The binder covered a patch of the DUF2829 domain-containing protein from Mydovirus where hydrophobic side chains on the strands lie beside loops rich in glycine and aspartate. The patch offered nonpolar packing, exposed backbone and an acidic rim.

The target: MKNVNALLEKAEKLVWAEIEKKVTKILLNERNAARGFICCMGGYFWIDSNGDAIDDRAWMNPVFNIFDKYDDAFKLTGIGWRWDLVNGEVVKTTDW

The starting nanobody: QVQLQESGGGLVQPGGSLRLSCSASGSIKVFPEMGWYRQALGKQRELVANINVMGKTNYIDSVKGRFTISRDNAKNMVYLQMNSLKPEDTAVYFCNAKGFPGPRSRDSEDYWGQGTQVTVSS

Structure prediction before any mutation:
Amino acid sequence: MKNVNALLEKAEKLVWAEIEKKVTKILLNERNAARGFICCMGGYFWIDSNGDAIDDRAWMNPVFNIFDKYDDAFKLTGIGWRWDLVNGEVVKTTDW
Amino acid sequence: QVQLQESGGGLVQPGGSLRLSCSASGSIKVFPEMGWYRQALGKQRELVANINVMGKTNYIDSVKGRFTISRDNAKNMVYLQMNSLKPEDTAVYFCNAKGFPGPRSRDSEDYWGQGTQVTVSS
């Protein structure tokens, strides 16, 4: 019988890769107000260049849909990641 | 379920100092913004200071240079250091934590503490 934990671990990595791909695309689009994305226990949100939370759902839905679908299985909001646009590059960290 | 608990209020003479503390407990570890509001007798609650997740602060003009807001994300604490207190600073001070705008947290209301009394009297 296959190791279910190994399969779940691989699936979780693919979910994170898709999250990172979509977050990167949104942050690199200079038409968006978003300059960062925070994923932490209790929720996830976009921030602007001042660090203030943004409520712009129309272009953010693809990332939020991933969280709606997979957070219960993988506890995606439990890790505490953030992504920031710094000098034209997306930087991923756990520094708060 | 988020609970905010203030401490550090009291009676102080003009020119004195107090440090307010607010601990946040429950299911939410990092808030987009935390802050302090105050309500003097017969007046509406007003912002005093806030701090966002990147540590950017904002103060109302009447407290600039005298009050300092800070946060400790690891302990889920926010602080207000109040120096050079004046009688007009007398109020109930409330800790506030903003809800998230995302789908699971987006309909969450702000979280408030019960308030702590600060009285500045000669």
């Amino acid at each position: 019988m296959k190791n279910v934990n190994a399969l779940l671990e691989k699936a979780e990595k693919l979910v994170w890769a898709e999250i990172e791909k979509k977050v990167t695309k949104i942050l690199l689009n200079e038409r968006n107000a978003a300059r960062g994305f925070i994923c932490c226990m209790g929720g996830y949100f976009w921030i602007d260049s001042n660090g203030d939370a943004i409520d712009d759902r129309a272009w953010m839905n693809p990332v939020f849909n991933i969280f709606d679908k997979y957070d219960d299985a993988f506890k995606l909001t439990g890790i505490g990641w953030r992504w920031d646009l710094v000098n034209g590059e997306v930087v991923k960290t756990t520094d708060w | 379920q988020v609970q905010l608990q203030e401490s550090g209020g009291g009676l102080v003479q003009p020119g004195g100092s107090l440090r307010l503390s607010c601990s946040a407990s429950g299911s939410i570890k990092v808030f987009p913004e935390m802050g302090w509001y105050r309500q003097a007798l017969g007046k509406q609650r007003e912002l005093v200071a806030n701090i966002n997740v990147m540590g950017k602060t904002n103060y109302i003009d009447s407290v600039k240079g005298r009050f300092t807001i800070s946060r400790d994300n690891a302990k889920n604490m926010v602080y207000l250091q109040m120096n050079s207190l004046k009688p007009e600073d007398t109020a109930v001070y409330f800790c506030n934590a903003k809800g998230f705008p995302g789908p699971r947290s987006r309909d969450s209301e702000d979280y408030w503490g019960q308030g702590t009394q600060v009285t500045v009297s000669s």

All structures here were computed, and every statement about binding is a prediction from a modelled interface, not a measurement. Numbering is sequential along each chain and follows no antibody scheme.

At the start, Lys29, Val30 and Pro32 of the binder's CDR1 lay across target Cys40, Met41, Phe45, Ala53 and Trp96. CDR2 met the target loop from Asn50 to Asp52 and the hydrophobic surface around Ile47. In CDR3, Phe100 and Pro101 both rested on target Phe45. Each mutant was made from the best design so far, the incumbent, and compared with it.

## Mutant 1: P32Y/N52L

P32Y/N52L was predicted to be strongly unfavorable for binding. Binder Pro32 had sat against target Phe45 and Ala53, while binder Asn52 had hydrogen-bonded to target Asp52 and the backbone of Asn50 and Gly51. The mutant had no reliable docking position. Leucine's side chain cannot make those bonds and tyrosine needs more room than proline, so either could have been responsible.

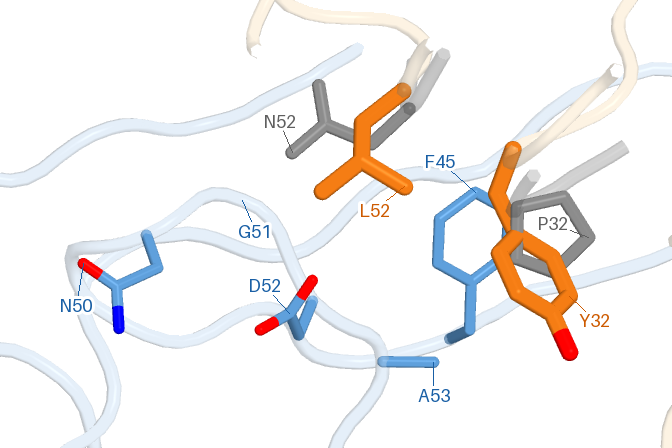
N52L and P32Y, with old side chains gray and new ones orange, beside target Phe45 and Asn50 through Ala53 in blue. Throughout, dashed lines are the polar contacts of just the one model drawn; the text goes by what most predictions agree on, which may be fewer bonds.

## Mutant 2: V53M/P103A

In this model, V53M/P103A appeared to leave the binder much worse at binding the target. Binder Val53 had nestled among target Ile38, Ile47 and Trp96, whereas binder Pro103 had made no consistent contact. The mutant could not be placed with confidence. A long methionine may have fitted poorly where compact valine had sat, though losing the proline could also have loosened CDR3.

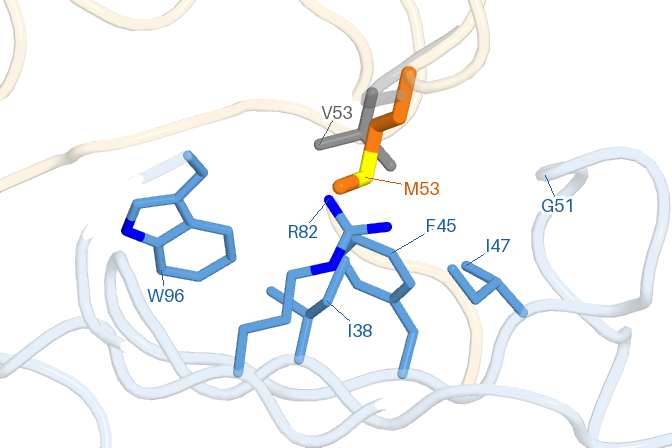
V53M among target Ile38, Phe45, Ile47 and Trp96.

## Mutant 3: P32V/P101A

The P32V/P101A change hurt predicted binding. Both binder prolines had leaned on target Phe45 and Ala53, with Pro101 also reaching target Ile54, and without them the docking became uncertain. Proline supplies a nonpolar ring and restrains the backbone, so the loss could have been in packing, loop shape or both.

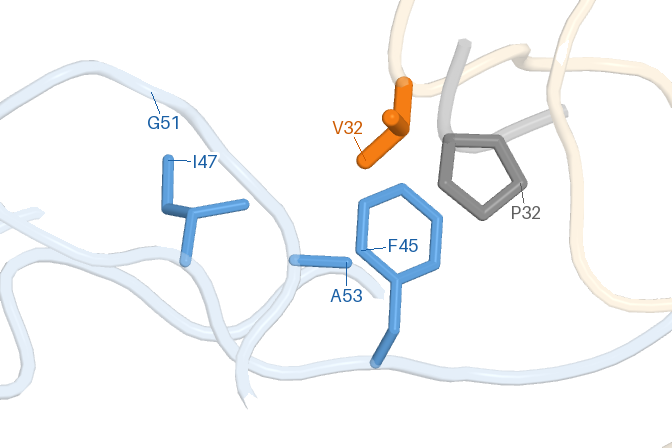
P32V beside target Phe45, Ile47 and Ala53.

## Mutant 4: N52T/V53A

For N52T/V53A, computed binding to the target was far lower, and the starting design remained the incumbent. No dependable complex emerged. Threonine is polar but probably could not reproduce the bonds from binder Asn52 to the target loop, and alanine offered less surface than valine to target Ile38, Ile47 and Trp96. Their effects could not be separated.

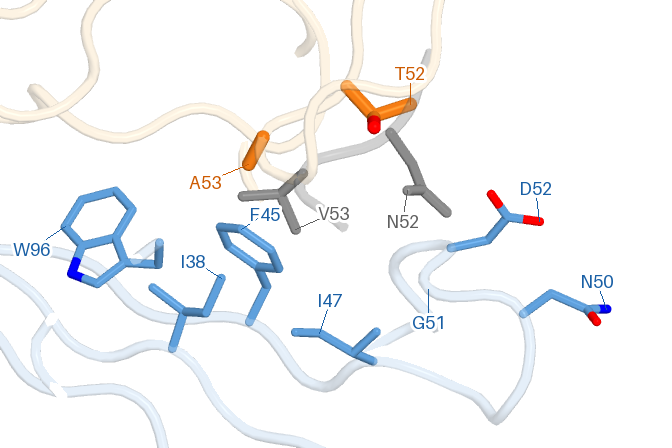
V53A and N52T with target Ile38, Ile47, Asn50, Asp52 and Trp96.

## Mutant 5: V30R/F100Y

V30R/F100Y was favorable for modelled binding and became the incumbent. Binder Val30 had touched target Cys40 and Trp96; arginine instead lay against target Met41 and hydrogen-bonded to its backbone. At binder position 100, the ring kept target Phe45 but moved from Gly42 and Gly43 to Ala53 and Ile54, bonding to the Ile54 backbone.

Both replacements thus combined packing with a backbone hydrogen bond, a plausible source of the gain. Binder Ser27 also picked up target Met41, and binder Val53 reached target Phe45.

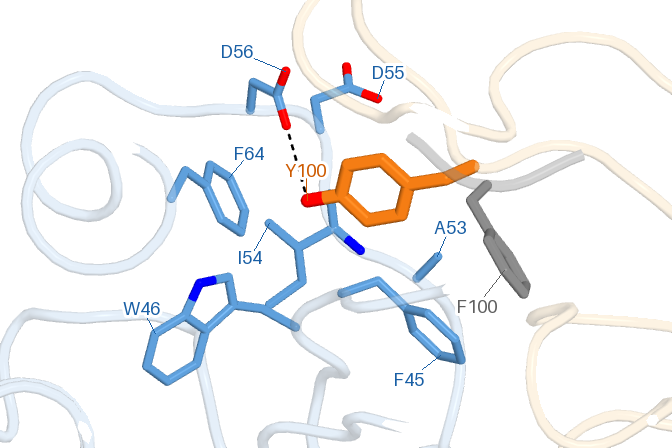
F100Y against target Phe45, Ala53 and Ile54.

## Mutant 6: R30L/Y100W

R30L/Y100W appeared to leave the modelled binder far worse at binding. With no trustworthy placement, the new contacts could not be read. Leucine lacks the donors that arginine offered the backbone of target Met41, and tryptophan, with its larger ring and differently placed donor, may have been unable to stand in for tyrosine at target Ile54.

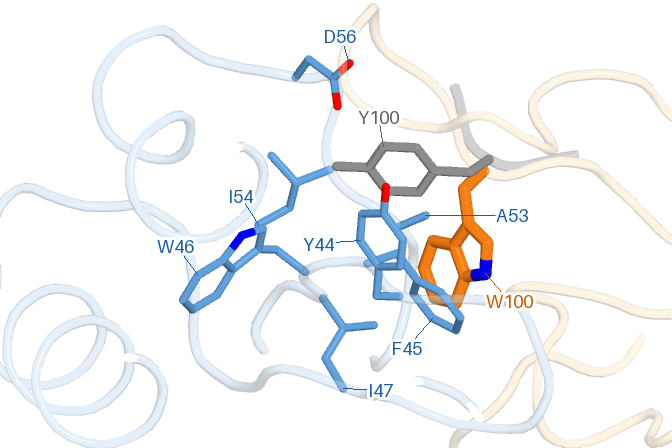
Y100W, laid onto the earlier design's pose, near target Phe45, Ala53 and Ile54.

## Mutant 7: R30K/R106G

The R30K/R106G change weakened predicted binding. Binder Lys30 still lay on target Met41 but lacked arginine's backbone hydrogen bond. Binder Arg106 had formed a salt bridge with target Asp71, whereas glycine only grazed target Gly43 and Tyr44. Binder Glu33 also came close to the like-charged target Asp52. Keeping the charge at position 30 had not preserved its bond, but the cost could not be assigned to one replacement.

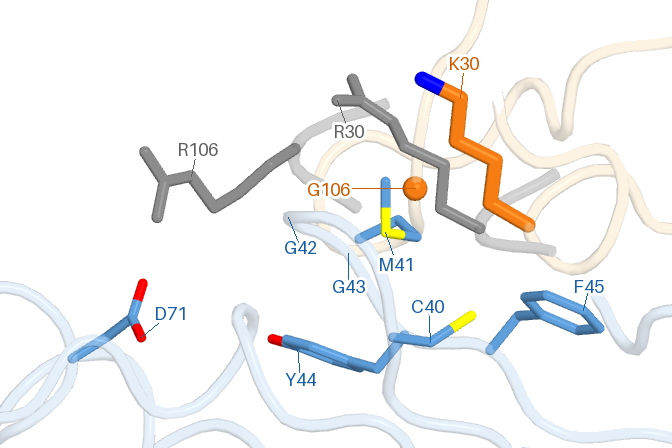
R30K and R106G with target Met41, Gly43, Tyr44 and Asp71.

## Mutant 8: F31S/N52V

For F31S/N52V, expected binding was much lower. Binder Phe31 had only brushed target Phe45, while binder Asn52 had bonded to target Asn50 and Asp52. The mutant found no convincing orientation. Valine's inability to make those bonds seemed the simpler explanation, although the phenylalanine might have supported the shape of CDR1.

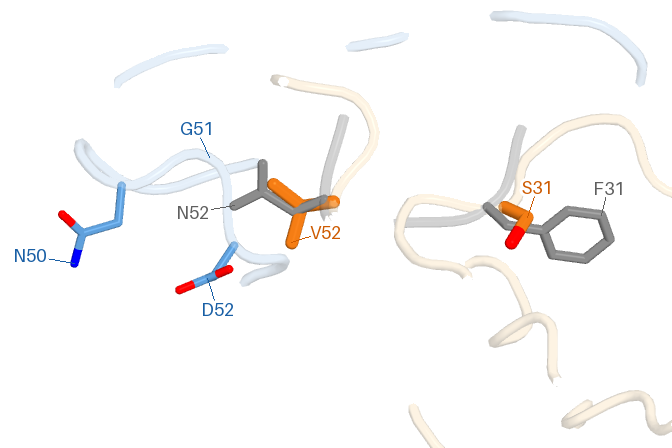
N52V and F31S, laid onto the earlier design's pose, with target Asn50, Gly51 and Asp52.

## Mutant 9: S105I/R106L

S105I/R106L had essentially no effect on predicted binding and was not kept. Binder Ser105 had skimmed target Tyr44, and isoleucine made no lasting contact. Binder Leu106 exchanged the salt bridge to target Asp71 for packing against Tyr44. Either the bridge was worth little, as exposed ones often are, or the new packing compensated.

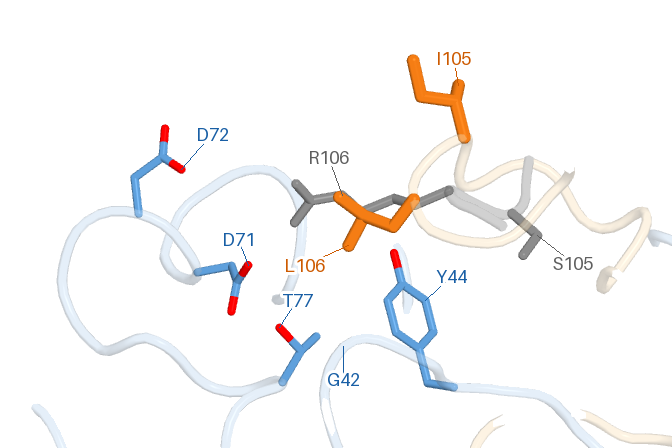
R106L and S105I near target Tyr44, Asp71 and Asp72.

## Mutant 10: N52Q/Y100F

In the model, N52Q/Y100F left the binder much poorer at binding. Its position on the target was unresolved. Glutamine carries asparagine's amide one carbon farther out, perhaps too far for the target's Asn50 loop, and phenylalanine lacks the hydroxyl for bonding to target Ile54. The starting binder had docked with Phe100, which cast more suspicion on the glutamine.

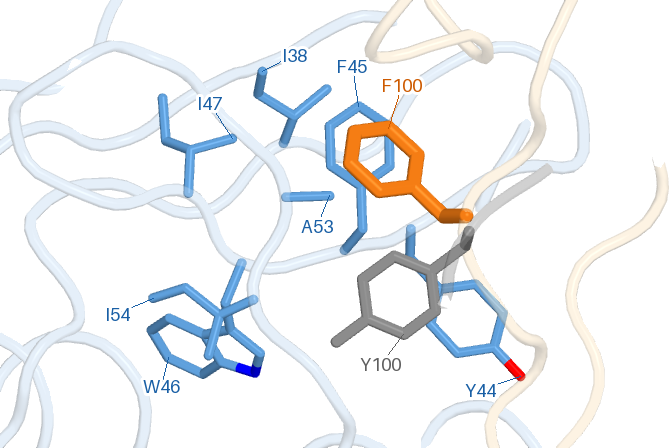
Y100F, laid onto the earlier design's pose, beside target Phe45, Ala53 and Ile54.

## Mutant 11: S27E/P101D

The S27E/P101D change hurt computed binding. Binder Ser27 had rested on target Met41, which glutamate scarcely reached. Binder Pro101 had met target Ala53 and Asp55, while aspartate found no regular partner. The binder shifted, and its Arg30 lost the bond to the target backbone. Added negative charge plausibly suited this acidic rim poorly, though losing the proline ring may also have mattered.

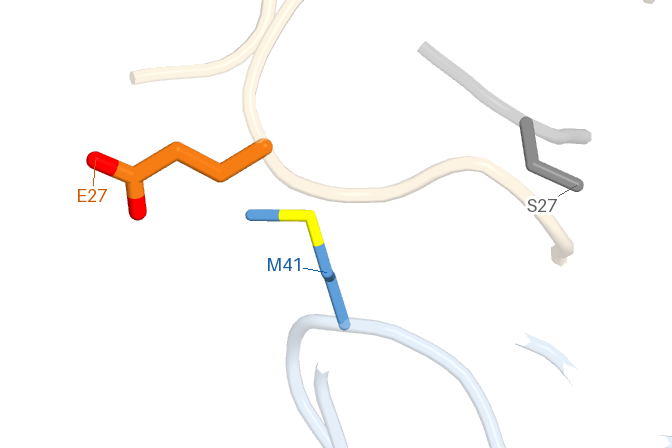
S27E beside target Met41, with the old binder laid onto the new pose.

## Mutant 12: Y100R/R106K

For Y100R/R106K, predicted binding was higher, and this mutant, still carrying Arg30, became the incumbent. Binder Arg100 gave up tyrosine's contacts with target Ala53 and Ile54, lying instead along target Tyr44 and Phe45 and bonding to the Tyr44 backbone. Arginine suits such a site because it can pack against aromatic rings while donating hydrogen bonds.

Binder Lys106 lost the bridge to target Asp71 and only grazed Asp72, and binder Arg30 lost its backbone bond. Arg100 therefore looked the likelier contributor, although it was not tested alone.

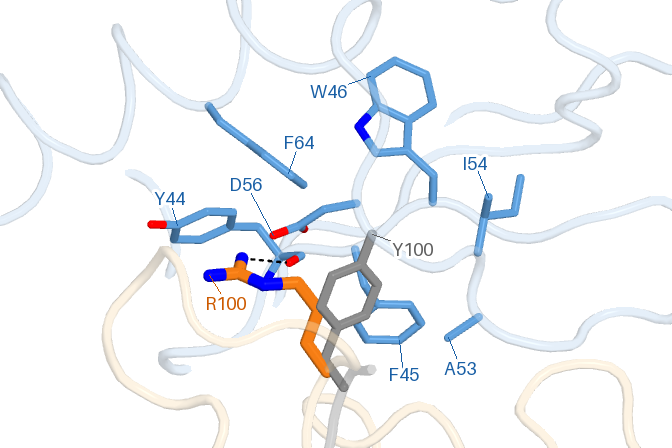
Y100R with target Tyr44, Phe45, Ala53 and Ile54.

## Mutant 13: R30L/P32F

R30L/P32F was about neutral for modelled binding, so the incumbent stayed. Binder Arg30 had lain on target Met41 and Gly42; leucine instead met the hydrophobic group of Ile38, Cys40, Phe45 and Trp96. Binder Phe32 retained proline's partners. As the pose shifted, binder Lys29 gained a backbone bond to target Met41 but lost Trp96, and gains and losses seemed to cancel. This tolerance of leucine pointed toward binder Trp100 as the trouble in mutant 6, albeit in a different background.

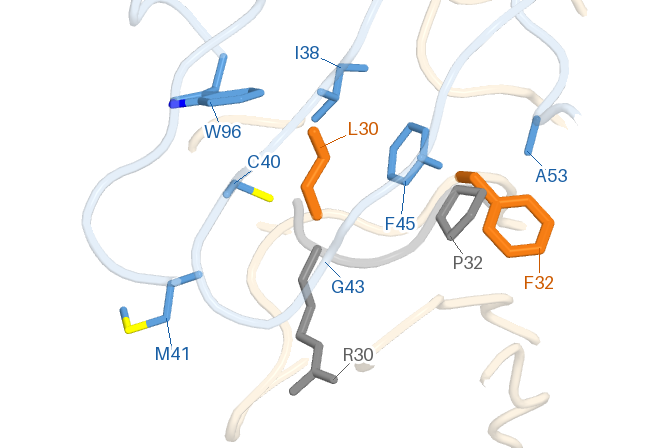
R30L and P32F among target Ile38, Cys40, Phe45, Ala53 and Trp96.

## Mutant 14: R30H/N52Y

R30H/N52Y appeared to make the binder far worse at binding in the model. No credible arrangement was found. Histidine has less reach toward target Met41 than arginine, and tyrosine put a bulky ring where the small amide of binder Asn52 had fitted against target Gly51. Since position 30 had accepted quite different residues, the tyrosine was the stronger suspect.

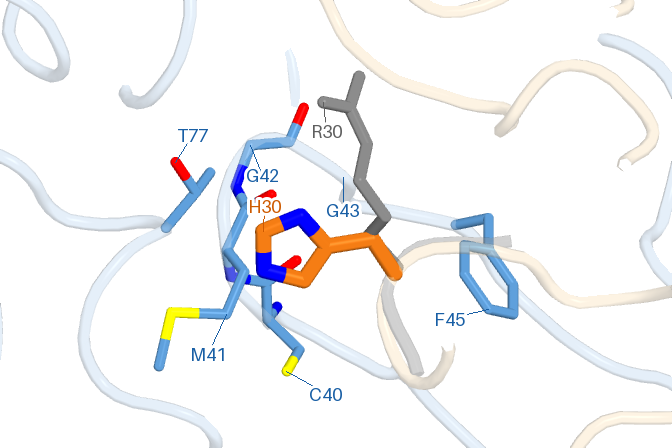
R30H, laid onto the earlier design's pose, near target Cys40, Met41 and Gly42.

## Mutant 15: P32W/G102H

The P32W/G102H change badly hurt predicted binding. Binder Trp32 still touched target Phe45 and Ala53. The backbone of binder Gly102 had bonded to target Asp55, whereas histidine lay against target Tyr44. The pose moved, and binder Pro101 lost target Ala53. Tryptophan's bulk may have displaced its neighbors, but the contacts did not explain so large a drop.

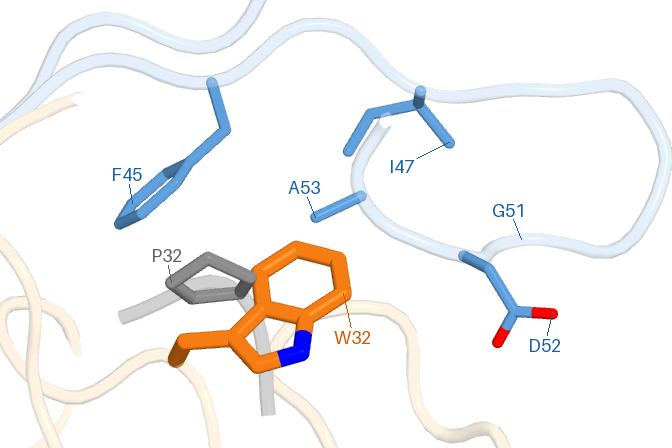
P32W beside target Phe45, Ile47 and Ala53.

## Mutant 16: G102K/K106M

For G102K/K106M, computed binding was higher, and both replacements were kept. Binder Lys102 lost glycine's bond to target Asp55 and only brushed Asp56, while binder Met106 traded a glancing contact with target Asp72 for one with Gly42. Neither explained the gain directly.

Elsewhere, binder Lys29 bonded to the backbone of target Asp95, binder Val53 regained target Trp96, and binder Arg104 met target Phe64. The benefit may have been indirect, through the way the loops settled.

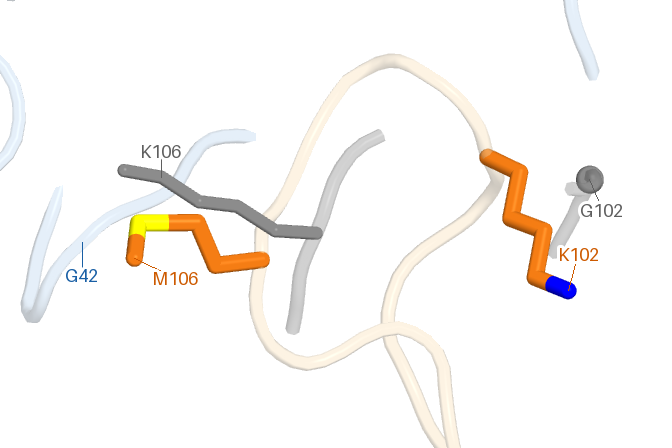
K106M and G102K with target Gly42, the old binder laid onto the new pose.

## The resulting design

Mutant 16 was the best overall. It carried V30R/F100R/G102K/R106M relative to the start, with far better predicted binding and a confidently modelled interface.

Its sequence: QVQLQESGGGLVQPGGSLRLSCSASGSIKRFPEMGWYRQALGKQRELVANINVMGKTNYIDSVKGRFTISRDNAKNMVYLQMNSLKPEDTAVYFCNAKGRPKPRSMDSEDYWGQGTQVTVSS

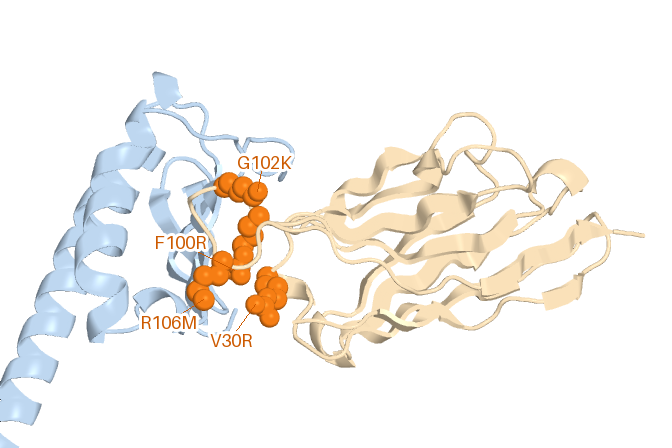
The whole final complex, with the target pale blue, the binder pale orange and side chains that differ from the start as orange spheres.

## What the target wanted

The predictions favored a compact core on the binder: Asn52 bonding to the target loop from Asn50 to Asp52, Val53 packed among target Ile38, Phe45, Ile47 and Trp96, and prolines at 32 and 101 against target Ala53. Every mutant that replaced binder Asn52 or Val53 fared far worse, though each carried a second replacement.

Around that core, they favored side chains able both to pack and to donate hydrogen bonds to the target backbone. In the final model, binder Arg100 lay on target Gly43 and Phe45 and bonded to the backbone of Cys40 and Met41. Binder Lys29 held the target's C-terminal end, and binder Arg104 formed a salt bridge with target Asp56 while packing against Tyr44 and Phe64. Binder positions 30 and 106 were more permissive, each accepting basic or aliphatic residues.

The predictions argued against changing the size or polarity of binder residues 52 and 53 and, on the thinner evidence of one double mutant each, against tryptophan at 32 or 100 and acidic residues at 27 and 101.